# Mutating a minibinder against a betaproteobacterial cupin

The target is a cupin type-2 domain-containing protein from Betaproteobacteria, possibly a single domain of it: MTAPSFAQFKTTQLAQGFDEVLERPWAPNTVVGTHSHPFAVSALVVQGEMWLTVADDTRHLQAGDRFTLDRDVPHAERYGAEGATFWVARRNAA

The starting binder has 63 residues: GISEEEAARIFLEIYNQMPSELQEKYRGVTKIKNYKEFLEKNYKEFMADFEKAKAEGKLRYPD

Structure prediction before any mutation:
């Protein structure tokens, strides 16, 4: 099975009604403290690994793994020693 | 000097906030990952682009 390209991922997500699709590379060992945003996200990790914390629950995500966050949900992130890249589709607030 | 890891962090923190046209301009750096060399040679132009986008209200909201 062939993993999608970013172009294929983007086309699919826009067709499903997402407003914007981005490639998000992250540096090794980056720590992003708790924050929120007024848009929902649906993301696919494509390289490296990260840890996503929502409330008291931390998920370890590697290439091939997906995550979603509803708008305004507080979350924090930590990126692995090799960094990580995820592709994110955003659904903006009305 | 700064380490390659520190250079990556500096570059990508700025890059991820850039609007699409600036991300296309600098996307190659994210593929080659020559962050330290890029910043040593291009910091002035890179920061000028960022500050202009910031002044114009074009920076992206964080993930």

The site combines a strand of the target, from Glu20 to Trp26, with nearby loops. Binder helix 1 lies over target Arg24 to Asn29, while helix 2 forms salt bridges with target Glu23. The binder's tail, Arg60 to Asp63, reaches the target's His35 to Phe39 loop and its Arg24 and Arg90.

All structures here are computed, and every statement about binding rests on a prediction rather than a measurement. Each candidate is compared with its parent, the best design up to that point.

## Arg27Tyr

Arg27Tyr leaves predicted binding essentially unchanged, and the parent stays. In helix 2, a salt bridge to target Glu23 becomes a hydrogen bond to the same residue, suggesting that a neutral donor serves this carboxylate about as well as a positive charge.

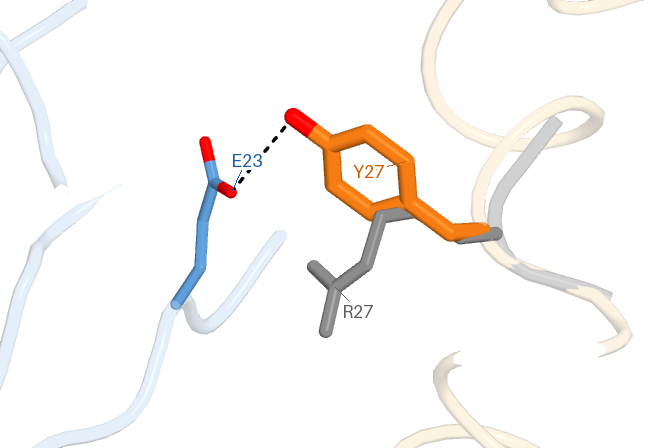
Arg27Tyr beside target Glu23, with the old side chain in gray, the new one in orange and the target in blue. The close-ups each come from a single predicted structure, whose polar contacts are dashed; the description keeps to bonds found in a majority of the models.

## Glu5Trp

Predicted binding is reduced by Glu5Trp, so glutamate is retained. In helix 1, it rests against target Pro28 and hydrogen-bonds to Asn29. The bulky indole may fit poorly beside that loop, but the candidate's placement is too uncertain to tell.

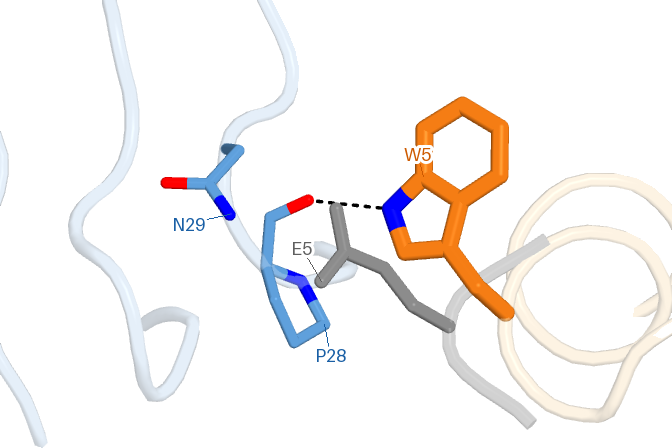
Glu5Trp with target Pro28 and Asn29.

## Arg9Asn

Arg9Asn reduces predicted binding and is dropped. The arginine reaches from helix 1 to hydrogen-bond with the backbone of target Pro28. Asparagine can also donate a hydrogen bond but may be too short here; there is no reliable pose to confirm this.

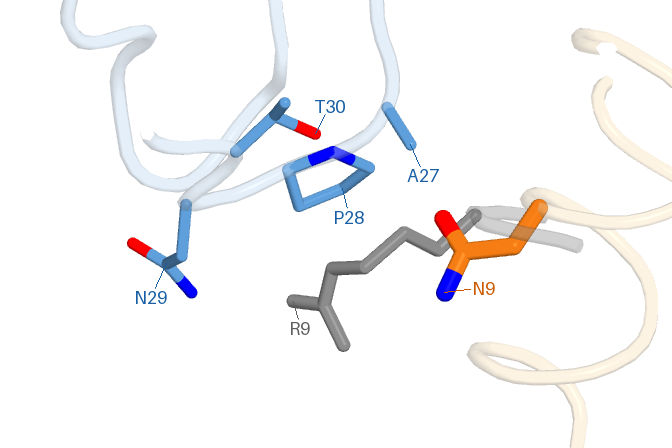
Arg9Asn alongside target Ala27, Pro28, Asn29 and Thr30.

## Asn16Asp

With Asn16Asp, predicted binding is about the same, and asparagine stays. This helix 1 position gains a salt bridge to target Arg24 but gives up backbone-mediated hydrogen bonds with Arg24 and Pro25. Binder Asp63 also loses packing against target Arg24 and hydrogen bonds to His37 and His75. The new charge pair plausibly just offsets these losses.

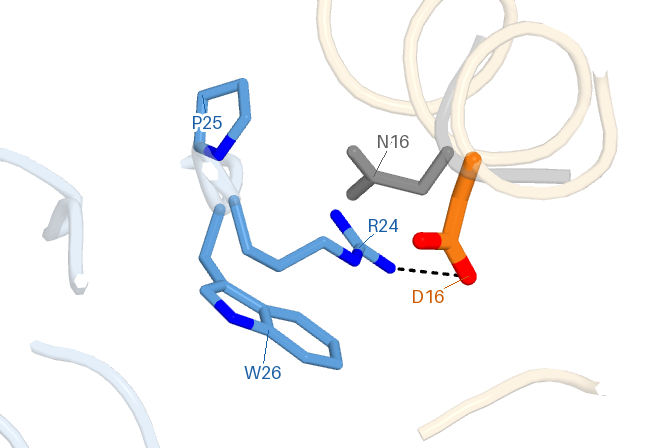
Asn16Asp near target Arg24, Pro25 and Trp26.

## Tyr61Gln

Tyr61Gln improves predicted binding, and this candidate becomes the parent. In the tail, tyrosine lies against target His37, Pro38 and Phe39. Glutamine keeps only the Phe39 packing, along with the backbone hydrogen bond to target Arg90, and binder Asp63 stops packing against target Arg24. These contacts don't explain the gain, though the ring appears dispensable.

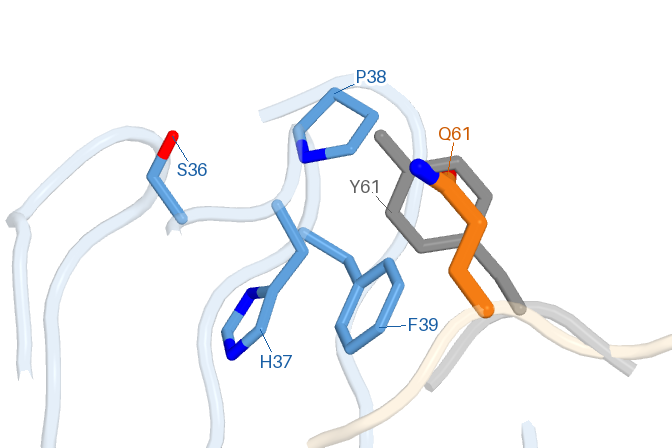
Tyr61Gln with target Ser36, His37, Pro38 and Phe39.

## Glu13Leu

Glu13Leu gives reduced predicted binding and is set aside. Neither side chain makes a lasting contact with the target from this helix 1 position, so the interface offers no direct explanation.

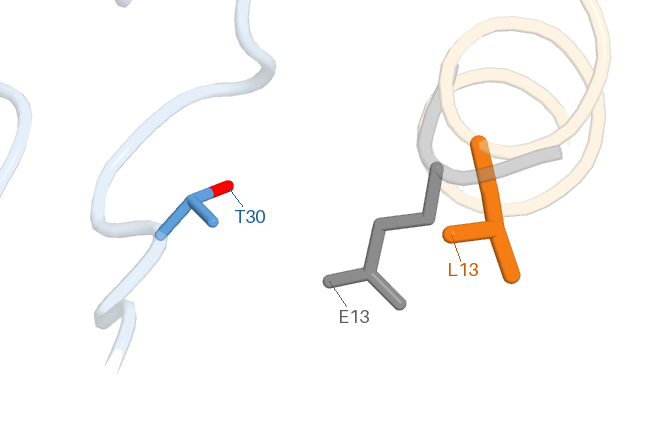
Glu13Leu shown with target Thr30.

## Leu12Asp

Leu12Asp sharply reduces predicted binding, and leucine remains. From helix 1, it covers target Pro25, Trp26 and Ala27, a largely nonpolar patch. The candidate cannot be placed with confidence, but a carboxylate here would probably sacrifice hydrophobic packing and be costly to strip of water.

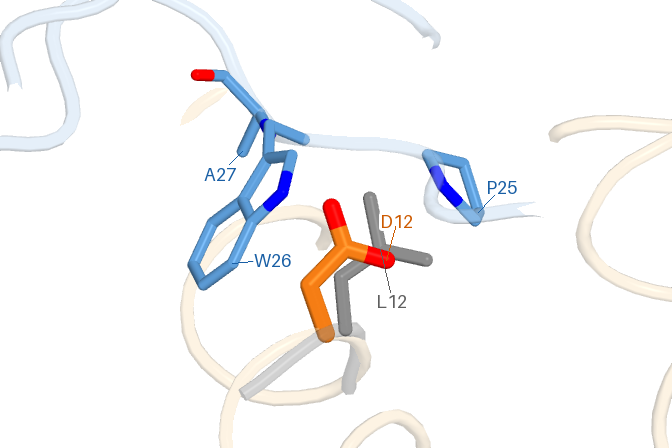
Leu12Asp laid onto the parent's pose, with target Pro25, Trp26 and Ala27.

## Pro62Leu

Predicted binding improves with Pro62Leu, which is carried forward. Where proline touches target His35, leucine settles against Trp26, and neighbouring binder Asp63 gains packing against target Val88. A larger aliphatic side chain suits an indole surface, and lifting proline's backbone constraint may also help the tail fit.

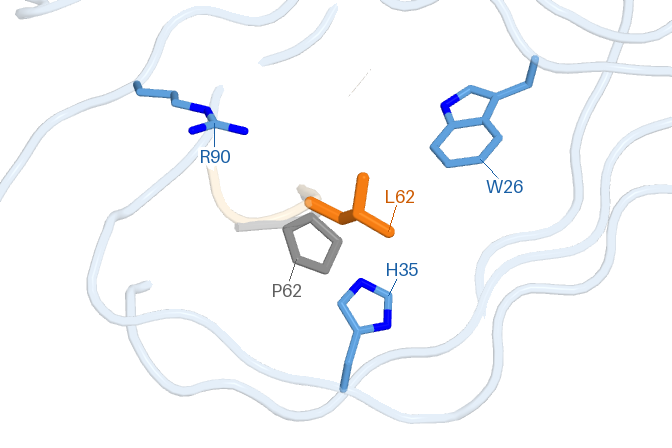
Pro62Leu among target Trp26, His35 and Arg90.

## Asp63Pro

Asp63Pro greatly reduces predicted binding and is discarded. The terminal aspartate forms salt bridges with target Arg24 and Arg90, sits against Phe86 and Val88, and hydrogen-bonds through its backbone to His35 and His75. No dependable pose emerges for proline, which removes the side-chain charge and restricts the backbone, so it could disrupt both kinds of polar contact.

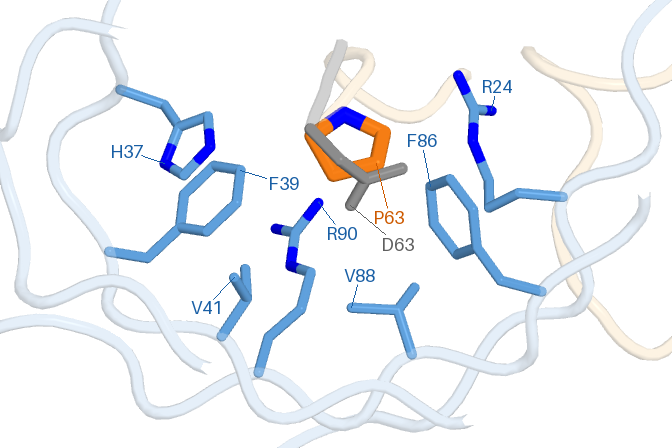
Asp63Pro with surrounding target residues, including Arg24, Phe86, Val88 and Arg90.

## Leu62Glu

With Leu62Glu, predicted binding is reduced, so the parent keeps leucine. Glutamate abandons target Trp26 and only grazes Val32, His35, His37, Phe39 and Arg90, while binder Asp63 loses target Val88. The packing that arrived with leucine is gone, which supports a role for nonpolar contact beyond simply removing proline.

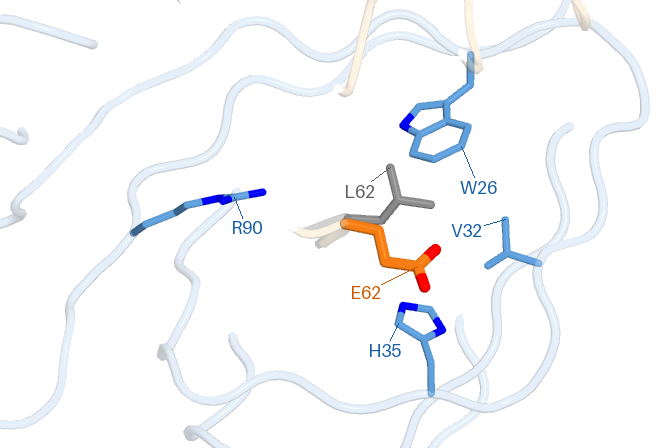
Leu62Glu with target Trp26, Val32, His35 and Arg90.

## Arg60Trp

Arg60Trp causes a large reduction in predicted binding and is not kept. The tail's arginine pairs with target Glu20 and lies along Leu22. Tryptophan merely leans on Glu20, and its aromatic bulk apparently cannot replace the salt bridge and the Leu22 contact.

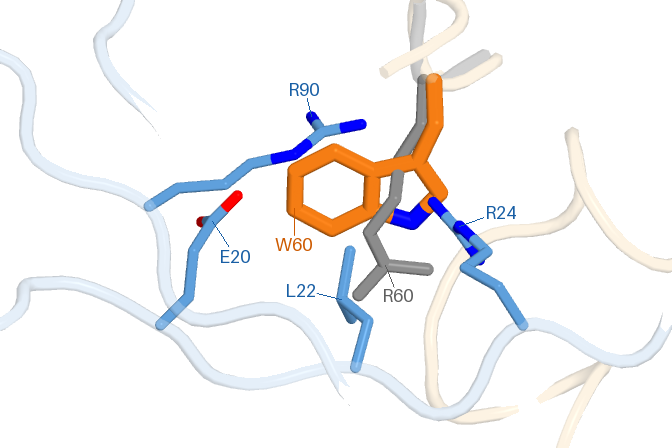
Arg60Trp near target Glu20, Leu22, Arg24 and Arg90.

## Asp63Thr

Asp63Thr reduces predicted binding, leaving the parent in place. Threonine keeps the backbone hydrogen bond to target His35 and sits against Val32 and His35, but the salt bridges disappear. Binder Gln61 loses target Phe39 and Arg90, while binder Leu62 gains a backbone hydrogen bond to target Arg24. Both replacements at position 63 point to a role for the acidic side chain; threonine may cost less than proline because its backbone can still adapt.

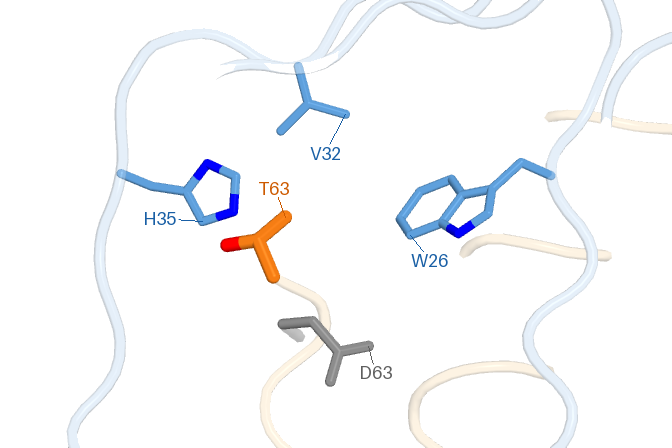
Asp63Thr, with the parent laid onto the candidate's pose, beside target Trp26, Val32 and His35.

## Asn16Tyr

Predicted binding is strongly reduced by Asn16Tyr, and the mutation is dropped. Asparagine fits against target Arg24 and hydrogen-bonds with it and the Pro25 backbone. Since the similarly sized aspartate is tolerated, tyrosine is probably too large, although its bound arrangement is uncertain.

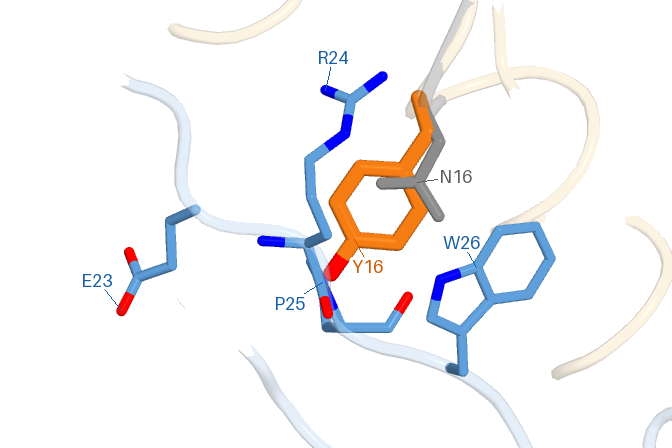
Asn16Tyr laid onto the parent's pose, along target Glu23 to Trp26.

## Pro19Tyr

Pro19Tyr improves predicted binding and joins the parent. Proline, in the loop between helices 1 and 2, has no persistent target contact, and tyrosine only brushes target Glu20 and Leu22. Elsewhere, binder Tyr15 gains a hydrogen bond to target Glu23, and binder Ser20 gains hydrogen bonds to target Lys10 and Glu20. Meanwhile binder Glu5 releases target Pro28 and Asn29, and binder Leu12 loses target Trp26. The benefit therefore seems indirect, arising from a shift in how the helices sit.

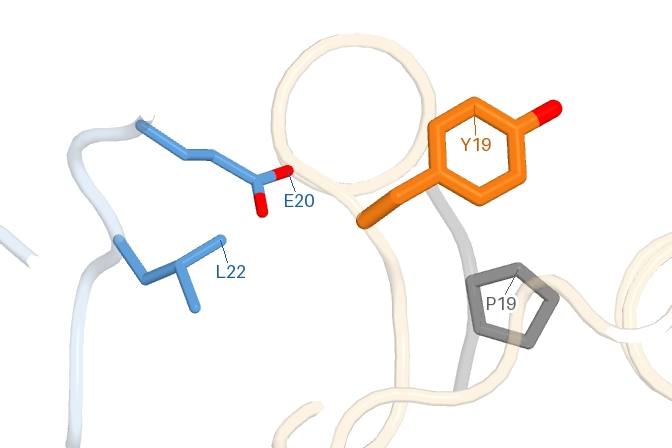
Pro19Tyr with target Glu20 and Leu22.

## Tyr19Arg

Under Tyr19Arg, predicted binding is greatly reduced, so tyrosine stays. Arginine finds no stable partner, even with target Glu20 nearby. The hydrogen bonds gained by binder Tyr15 and Ser20 vanish, and the earlier contacts of binder Glu5 and Leu12 return. This reversal suggests that the shifted seating depends on tyrosine, and that removing proline is not enough.

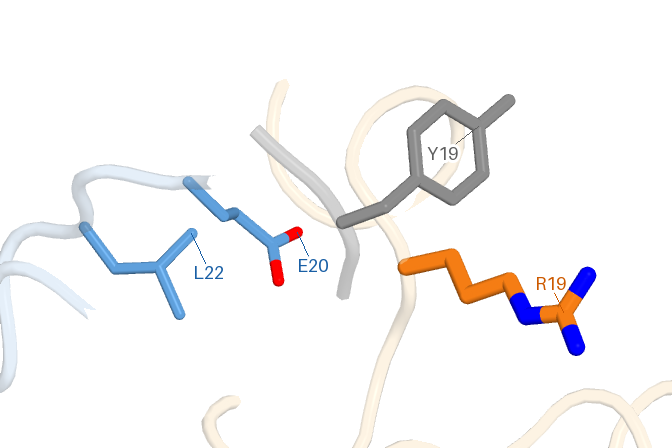
Tyr19Arg with target Glu20 and Leu22.

## Gln23His

Gln23His markedly reduces predicted binding and is not adopted. In helix 2, glutamine lies against target Leu22 and hydrogen-bonds to the backbone of target Glu23. The stiffer imidazole may be unable to do both, though the candidate yields no trustworthy pose to inspect.

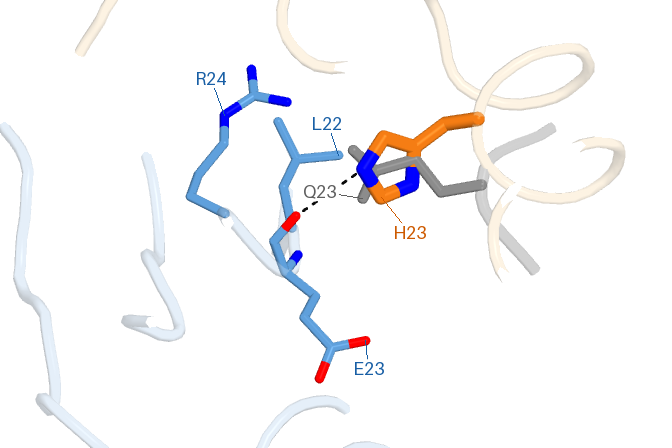
Gln23His beside target Leu22, Glu23 and Arg24.

## The resulting design

The best design carries Pro19Tyr, Tyr61Gln and Pro62Leu: GISEEEAARIFLEIYNQMYSELQEKYRGVTKIKNYKEFLEKNYKEFMADFEKAKAEGKLRQLD

Its predicted binding is greatly improved over the start, and its interface is modelled with confidence.

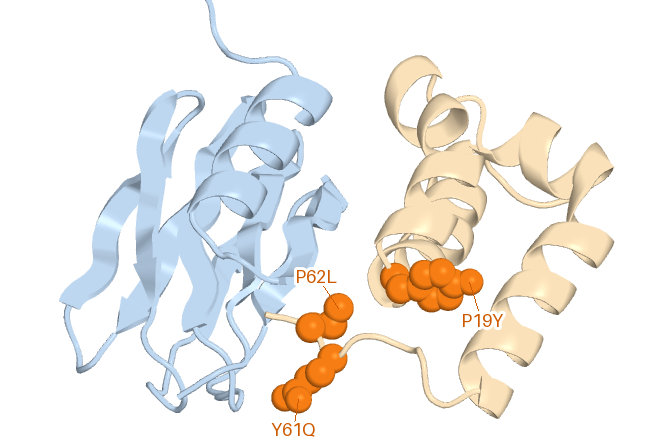
The final complex, with the target pale blue, the binder pale orange and the side chains that differ from the start as orange spheres.

## What this target wants from a binder

The predictions favor a binder that matches the mixed chemistry along the target's Glu20 to Ala27 stretch. Binder position 12 suits a hydrophobe such as leucine over target Pro25 and Ala27. Position 16 suits a compact polar residue, asparagine or aspartate, at target Arg24, and position 23 a glutamine that reaches the strand's backbone. Binder Tyr15, Arg27 and Thr30 supply polar partners for target Glu23, with tyrosine tolerated at 27 in the starting design. Tyrosine at 19 appears to help binder Ser20 engage target Lys10 and Glu20.

In the tail, the predictions favor arginine at 60 for target Glu20, glutamine over tyrosine at 61 beside target Phe39, leucine at 62 against target Trp26, and a terminal aspartate for target Arg24.

They disfavor acidic side chains at binder positions 12 and 62, large aromatics at 5, 16 and 60, arginine at 19, histidine at 23, and threonine or especially proline at 63. They also favor keeping binder Arg9 and Glu13, although neither makes a steady contact in the final complex.